# Varying a nanobody against the UPF0102 protein OP10G_1711

The target was the UPF0102 protein OP10G_1711 from Fimbriimonadaceae: MPNLRSVGRLAEDRAADFLIQEGFTIVTRRYKARHGELDLIALEGDLLVFVEVKERRKAGYVPEESIGDAKRRSLFLAGQQYLADVEEPEREVRFDLITIDADGLRHYRDILSE

The starting nanobody, numbered sequentially along its chain, was: QVQLVETGGGLVQPGGSLRLSCTASGFTSRIPYETWYRQAPGKQRELVAVITSENGDTNYTDSVRGRFTISRDNTKNMVYLQMNSLKPEDTAVYYCNVNRGRSWGQGTQVTVSS

Predicted structure:
Amino acid sequence: MPNLRSVGRLAEDRAADFLIQEGFTIVTRRYKARHGELDLIALEGDLLVFVEVKERRKAGYVPEESIGDAKRRSLFLAGQQYLADVEEPEREVRFDLITIDADGLRHYRDILSE
Amino acid sequence: QVQLVETGGGLVQPGGSLRLSCTASGFTSRIPYETWYRQAPGKQRELVAVITSENGDTNYTDSVRGRFTISRDNTKNMVYLQMNSLKPEDTAVYYCNVNRGRSWGQGTQVTVSS
């Protein structure tokens, strides 16, 4: 059903709109890599930012909305593949997380640097 | 090897207009966006404008928003920067780039002087 596919796209569209309002430029969406997918790839000024979007039904998450180790590795590898594809293998990047739940949208910066 | 050639700079009076052109060649990879940068004497190079390849979305630094327009001609592989209502503060060497690659062209000088 078209509606089931569009649920994830609606969350990504909301996240993209939020980032645009915050001054980001969305340069790639749903980049598919051998080791995973990058939901949104954006510029904040001259900084390249990979953004994972997560829609949740429950509100009030713990402050450290951690992505599990397997997903962290998948995101990192997908990022490396993207950088190779655009011939920028040593470019500095940041990984961010956007969560959307009943209480709204939250943006967590720099989630893979721990 | 990536080659970037900027043209169209010159000397204009305040309030004047110029159209810069960028030819980029030698790419074998994906190009998700193109940019214009500028560097004034004694200052760091700053991002001026971005245009995305997929849907042509644009973004600008605040000081040029509403006065400058970035555009692309896909049939000629040309990127342009239309600069209107030029001010002395716009005086700089202007550079184009793709994916913020490490190679830069010679740039084109824009001088706004009464």

Nothing was measured in a lab; all structures and effects on binding were computed.

## Y33M and R102H

The binder's Y33, in CDR1, lay against the target's V27 and L43 and hydrogen-bonded to R91, while R102 in CDR3 only grazed E90. Owing to Y33M and R102H, the predicted complex weakened sharply. No reliable binding geometry emerged. Methionine cannot reproduce tyrosine's hydroxyl bond, which may have mattered, but neither replacement was tested alone.

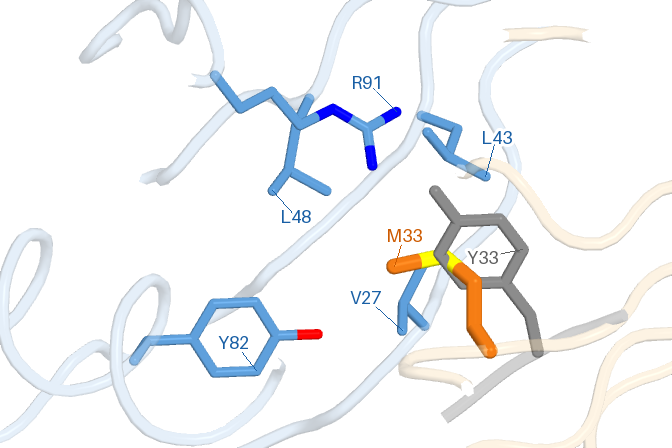
Y33M near target V27, L43 and R91, with the old side chain gray, the new one orange and target residues blue. These views use one predicted model apiece and draw its polar contacts as dashes; the text counts only contacts that most of the models share.

## T28Y and R30E

In the binder's CDR1, T28 hydrogen-bonded to the target's E87, and R30 brushed T28, Y31, D85 and V86 on the target. The model indicated severely impaired binding for T28Y with R30E, and its placement of the nanobody was uncertain. A bulky ring may have disrupted the bond to E87, or the new negative charge may have repelled D85.

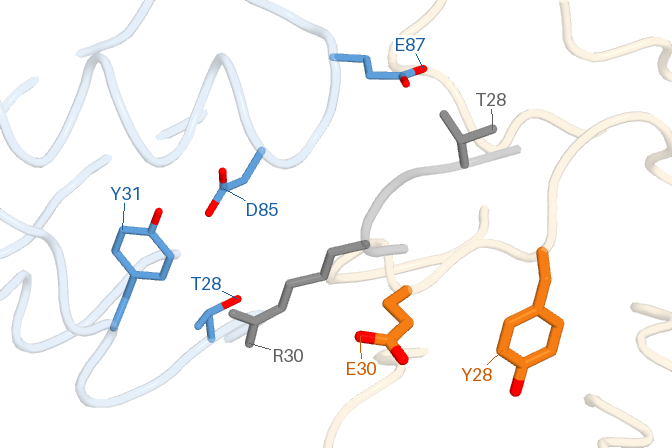
T28Y and R30E, laid onto the earlier pose, with target T28, Y31, D85 and E87.

## S29R and P32F

Also in CDR1, S29 rested on the target's E87 and P32 on V86. For the S29R and P32F variant, predicted binding improved, and it became the running best.

The binder's R29 formed a salt bridge with E87, lay against D85 and hydrogen-bonded to the backbone of A84. F32 spread across V27, T28, Y31, Y82 and V86, and the binder's N99 also gained contact with V86. A positive charge plausibly suited the acidic patch, and a flat ring the largely hydrophobic surface between the target's strands and helix. The credit belonged to the pair.

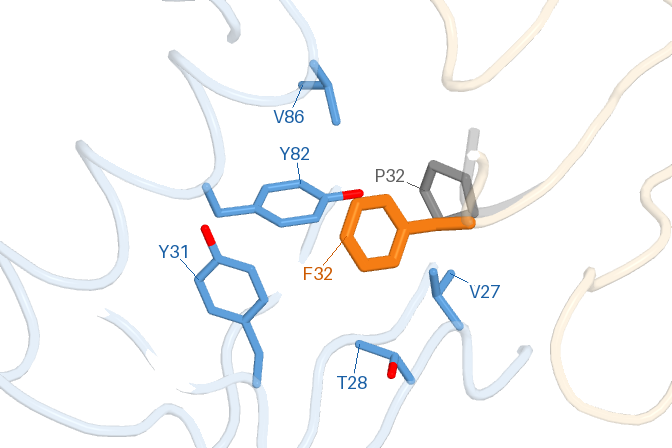
P32F with target V27, T28, Y31, Y82 and V86.

## F32L

Leucine replaced the binder's new phenylalanine, which covered the target from V27 and Y31 across to Y82 and V86. Relative to the running best, F32L was predicted to be highly detrimental. The model could not settle on a complex. Leucine is hydrophobic too, so the ring's size and shape probably mattered.

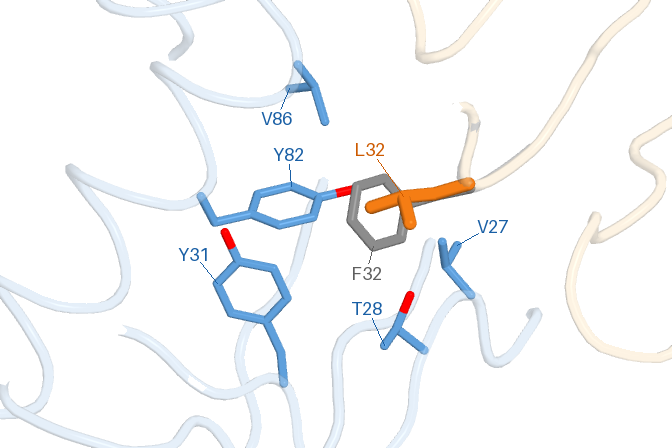
F32L with target V27, T28, Y31, Y82 and V86.

## R29K

The binder's R29 touched D85, paired with E87 and bonded to the backbone of A84. The computed verdict on R29K was essentially unchanged binding, and arginine stayed.

Lysine still lay against D85 and E87 but lost the salt bridge and hydrogen bond, while the binder's R102 gained a salt bridge with E88. Either that compensated, or a long, positive side chain was all position 29 needed.

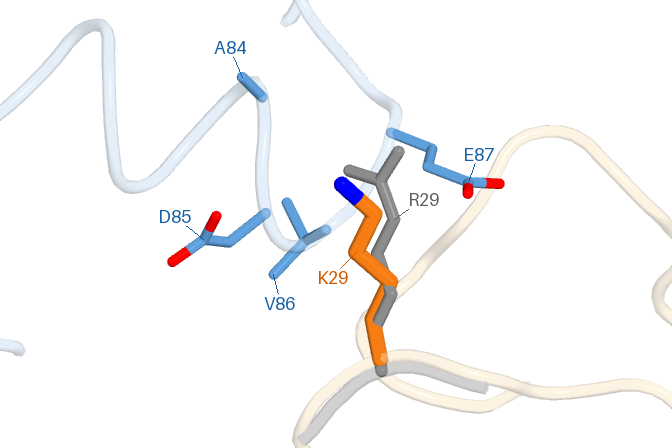
R29K with target A84, D85, V86 and E87.

## R100M

In the running best, CDR3's R100 formed a salt bridge with the target's E88 and leaned on R91 despite their shared charge. With R100M, the modelled complex became much weaker and had no dependable arrangement. Methionine kept a long side chain but removed the charge, suggesting that attraction to nearby acids outweighed repulsion from R91.

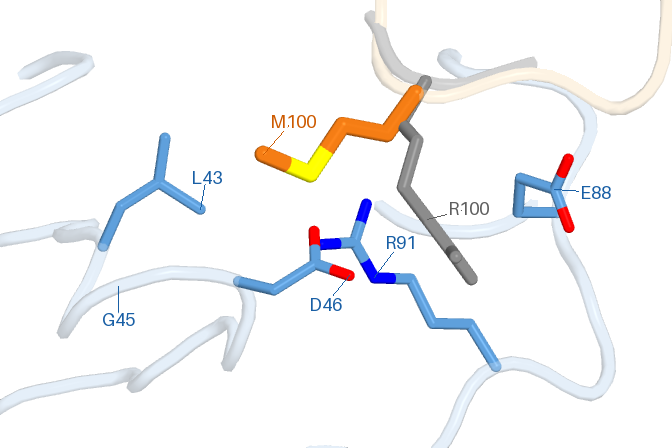
R100M with target L43, G45, D46, E88 and R91.

## F32V

Valine took the place of the binder's F32 on the patch around the target's V27, Y31 and Y82. The model returned greatly impaired binding for F32V, with no trustworthy placement. Shorter even than leucine, valine probably could not span the patch.

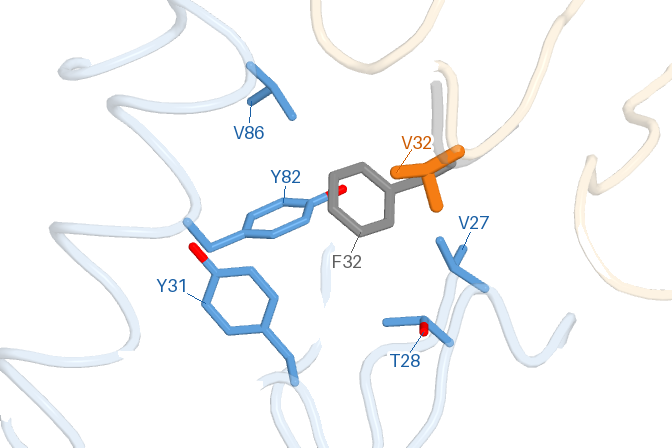
F32V, laid onto the earlier pose, with target V27, T28, Y31, Y82 and V86.

## E54Q

The binder's E54, in CDR2, only skimmed the target's V27, T28 and R29. For the E54Q variant, predicted binding deteriorated steeply, and the complex was poorly defined. Glutamine is about the same size but neutral, so attraction to the target's R29 may have mattered, although such light contacts hardly explained so large a loss.

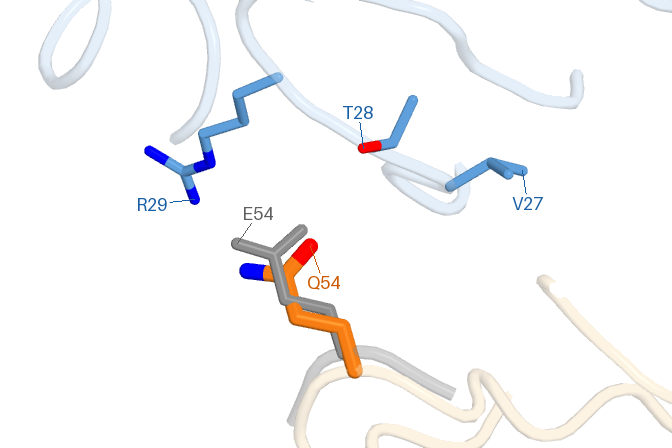
E54Q, laid onto the earlier pose, with target V27, T28 and R29.

## F32M

This variant put flexible methionine where the binder's F32 touched the target's V27, T28, Y31, Y82 and V86. F32M was predicted to be strongly detrimental relative to the running best.

Methionine reached T28 and Y82 but lost V27, Y31 and V86, and the binder's V50 shifted its contact from L43 to T25. Like leucine and valine, it apparently could not substitute for a broad, rigid ring.

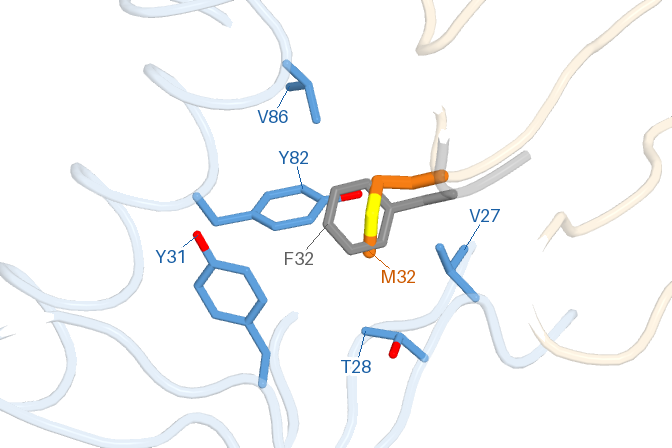
F32M with target V27, T28, Y31, Y82 and V86.

## Y33W and E54L

The binder's Y33 sat on the target's V27 and L43 and bonded to R91, while E54 lightly met the strand from V27 to R29. The model's verdict on Y33W with E54L was greatly reduced binding, without a clear docking geometry. Tryptophan is bulkier and lacks the hydroxyl, but removing E54's charge had already been costly alone, so the loss could not be pinned on position 33.

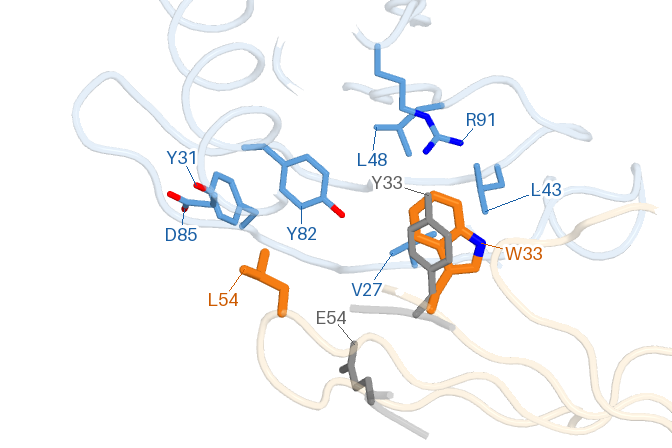
Y33W and E54L with target residues including V27, L43, Y82 and R91.

## R30Y

In the running best, the binder's R30 hydrogen-bonded to the target's T28. Owing to R30Y, the predicted complex weakened drastically, and its structure became uncertain. A stiff ring may have been unable to make the bond that flexible arginine supplied.

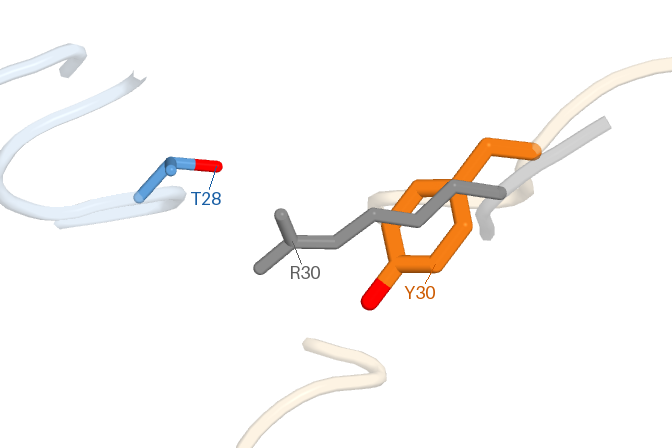
R30Y with target T28.

## R100Y

Tyrosine replaced the binder's R100, which paired with the target's E88 and rested against R91. Modelling gave heavily impaired binding for R100Y and no convincing complex. Tyrosine can lie against an arginine but, like methionine, cannot form a salt bridge, again pointing to a need for positive charge.

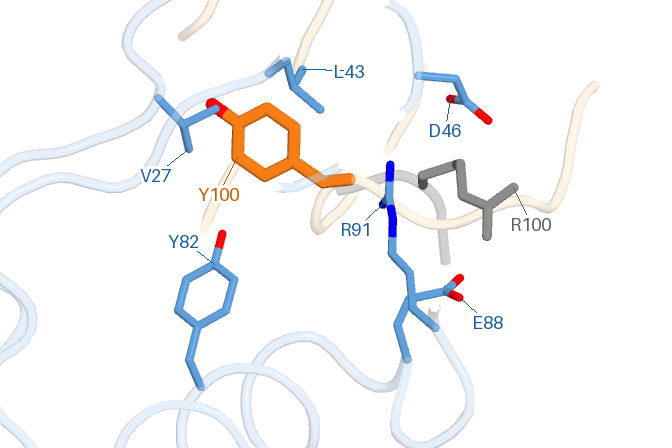
R100Y with target residues including D46, E88 and R91.

## N59G

The binder's N59, in CDR2, hydrogen-bonded to the target's T25 and the backbone of G23. For the N59G variant, predicted binding fell a long way, and the nanobody could not be placed reliably. Glycine removed the amide and added flexibility, probably releasing an anchor at the start of this target strand.

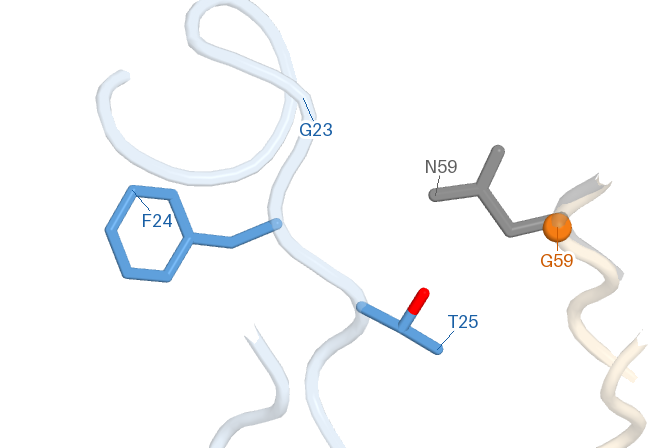
N59G, laid onto the earlier pose, with target G23, F24 and T25.

## D57R

The binder's D57, also in CDR2, had no lasting contact with the target. Relative to the running best, D57R was predicted to be beneficial, and it was carried forward. Arginine made no persistent contact either. Longer-range electrostatics or a change in the loop may have contributed, but the contacts did not explain the gain.

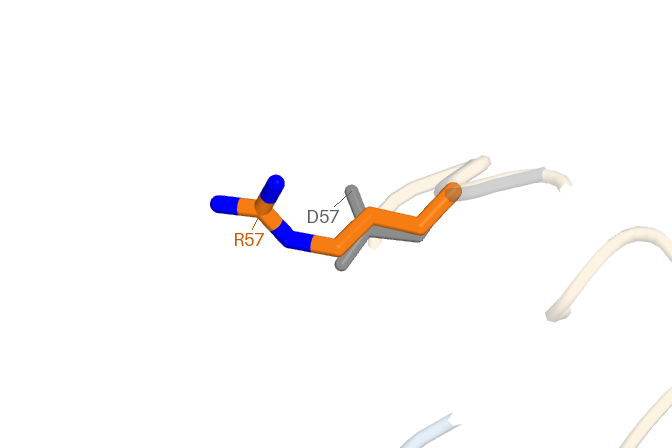
D57R, with no target residue close enough to be drawn.

## G101N

In CDR3, the binder's G101 only brushed the target's V86 and E88. The computed verdict on G101N was improved binding, making this variant the running best.

Asparagine itself just grazed E88, but the neighbouring R102 now lay against that glutamate and formed a salt bridge with it. The benefit was probably indirect, with a less flexible loop holding R102 in position.

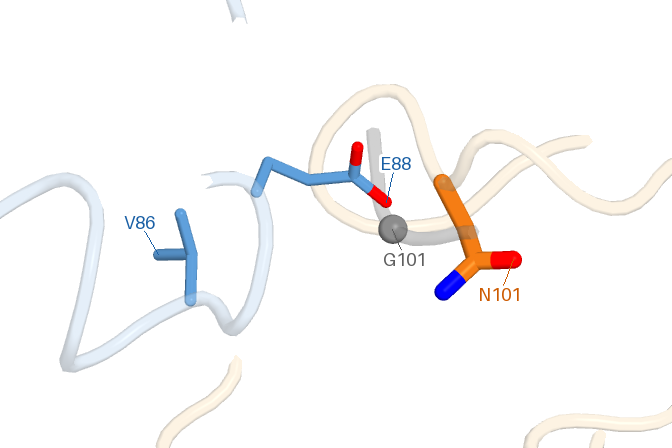
G101N with target V86 and E88.

## R57S

The binder's R57 now lay near the target's R29, another positive charge. With R57S, the modelled complex weakened, so arginine was kept. Serine had no stable target contact. Removing an apparent repulsion might have been expected to help, and the contacts again left the preference for arginine unexplained.

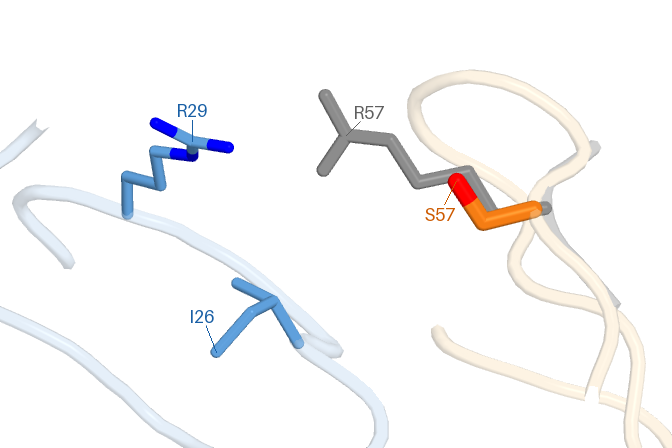
R57S with target I26 and R29.

## What this target wants

The best design carried S29R, P32F, D57R and G101N. It was predicted to bind far better than the start, with a confidently modelled interface, and its sequence was: QVQLVETGGGLVQPGGSLRLSCTASGFTRRIFYETWYRQAPGKQRELVAVITSENGRTNYTDSVRGRFTISRDNTKNMVYLQMNSLKPEDTAVYYCNVNRNRSWGQGTQVTVSS

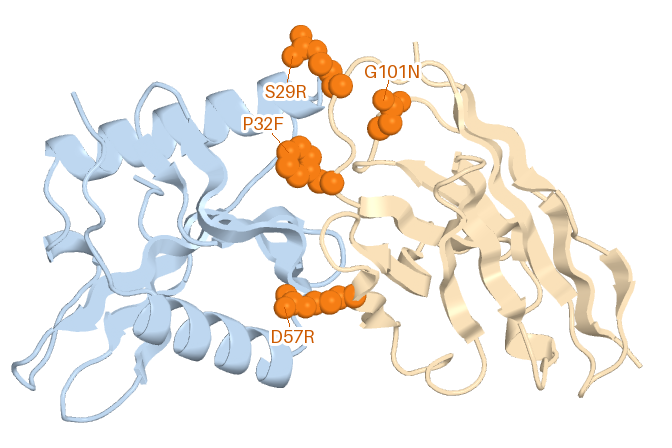
The final complex, with the target pale blue, the binder pale orange and side chains differing from the start as orange spheres.

The predictions favored a hydrophobic core in CDR1. Binder position 32 needed phenylalanine's ring across the target's V27, T28, Y31, Y82 and V86, and leucine, valine and methionine all did far worse. Beside it, Y33 covered V27 and L43 and bonded to R91, though it was never replaced alone.

The target's acidic residues favored positive partners. Arginine or lysine served at binder position 29, against D85 and E87. R100 paired with D46 or E88, depending on the design modelled, and R102 paired with E88, apparently helped by asparagine at 101.

Along the target's strand, the predictions favored polar side chains: the binder's N59 for G23 and T25, and E54, which hydrogen-bonded to T28 in the final design. They also favored keeping R30 and R57, the latter for unclear reasons. The framework's Y37 and L47 met D46 and G45 but went untested.

The predicted changes to avoid were losing the ring at 32, neutralizing 54 or 100, removing the amide at 59, and assuming that a residue with few contacts was free to change.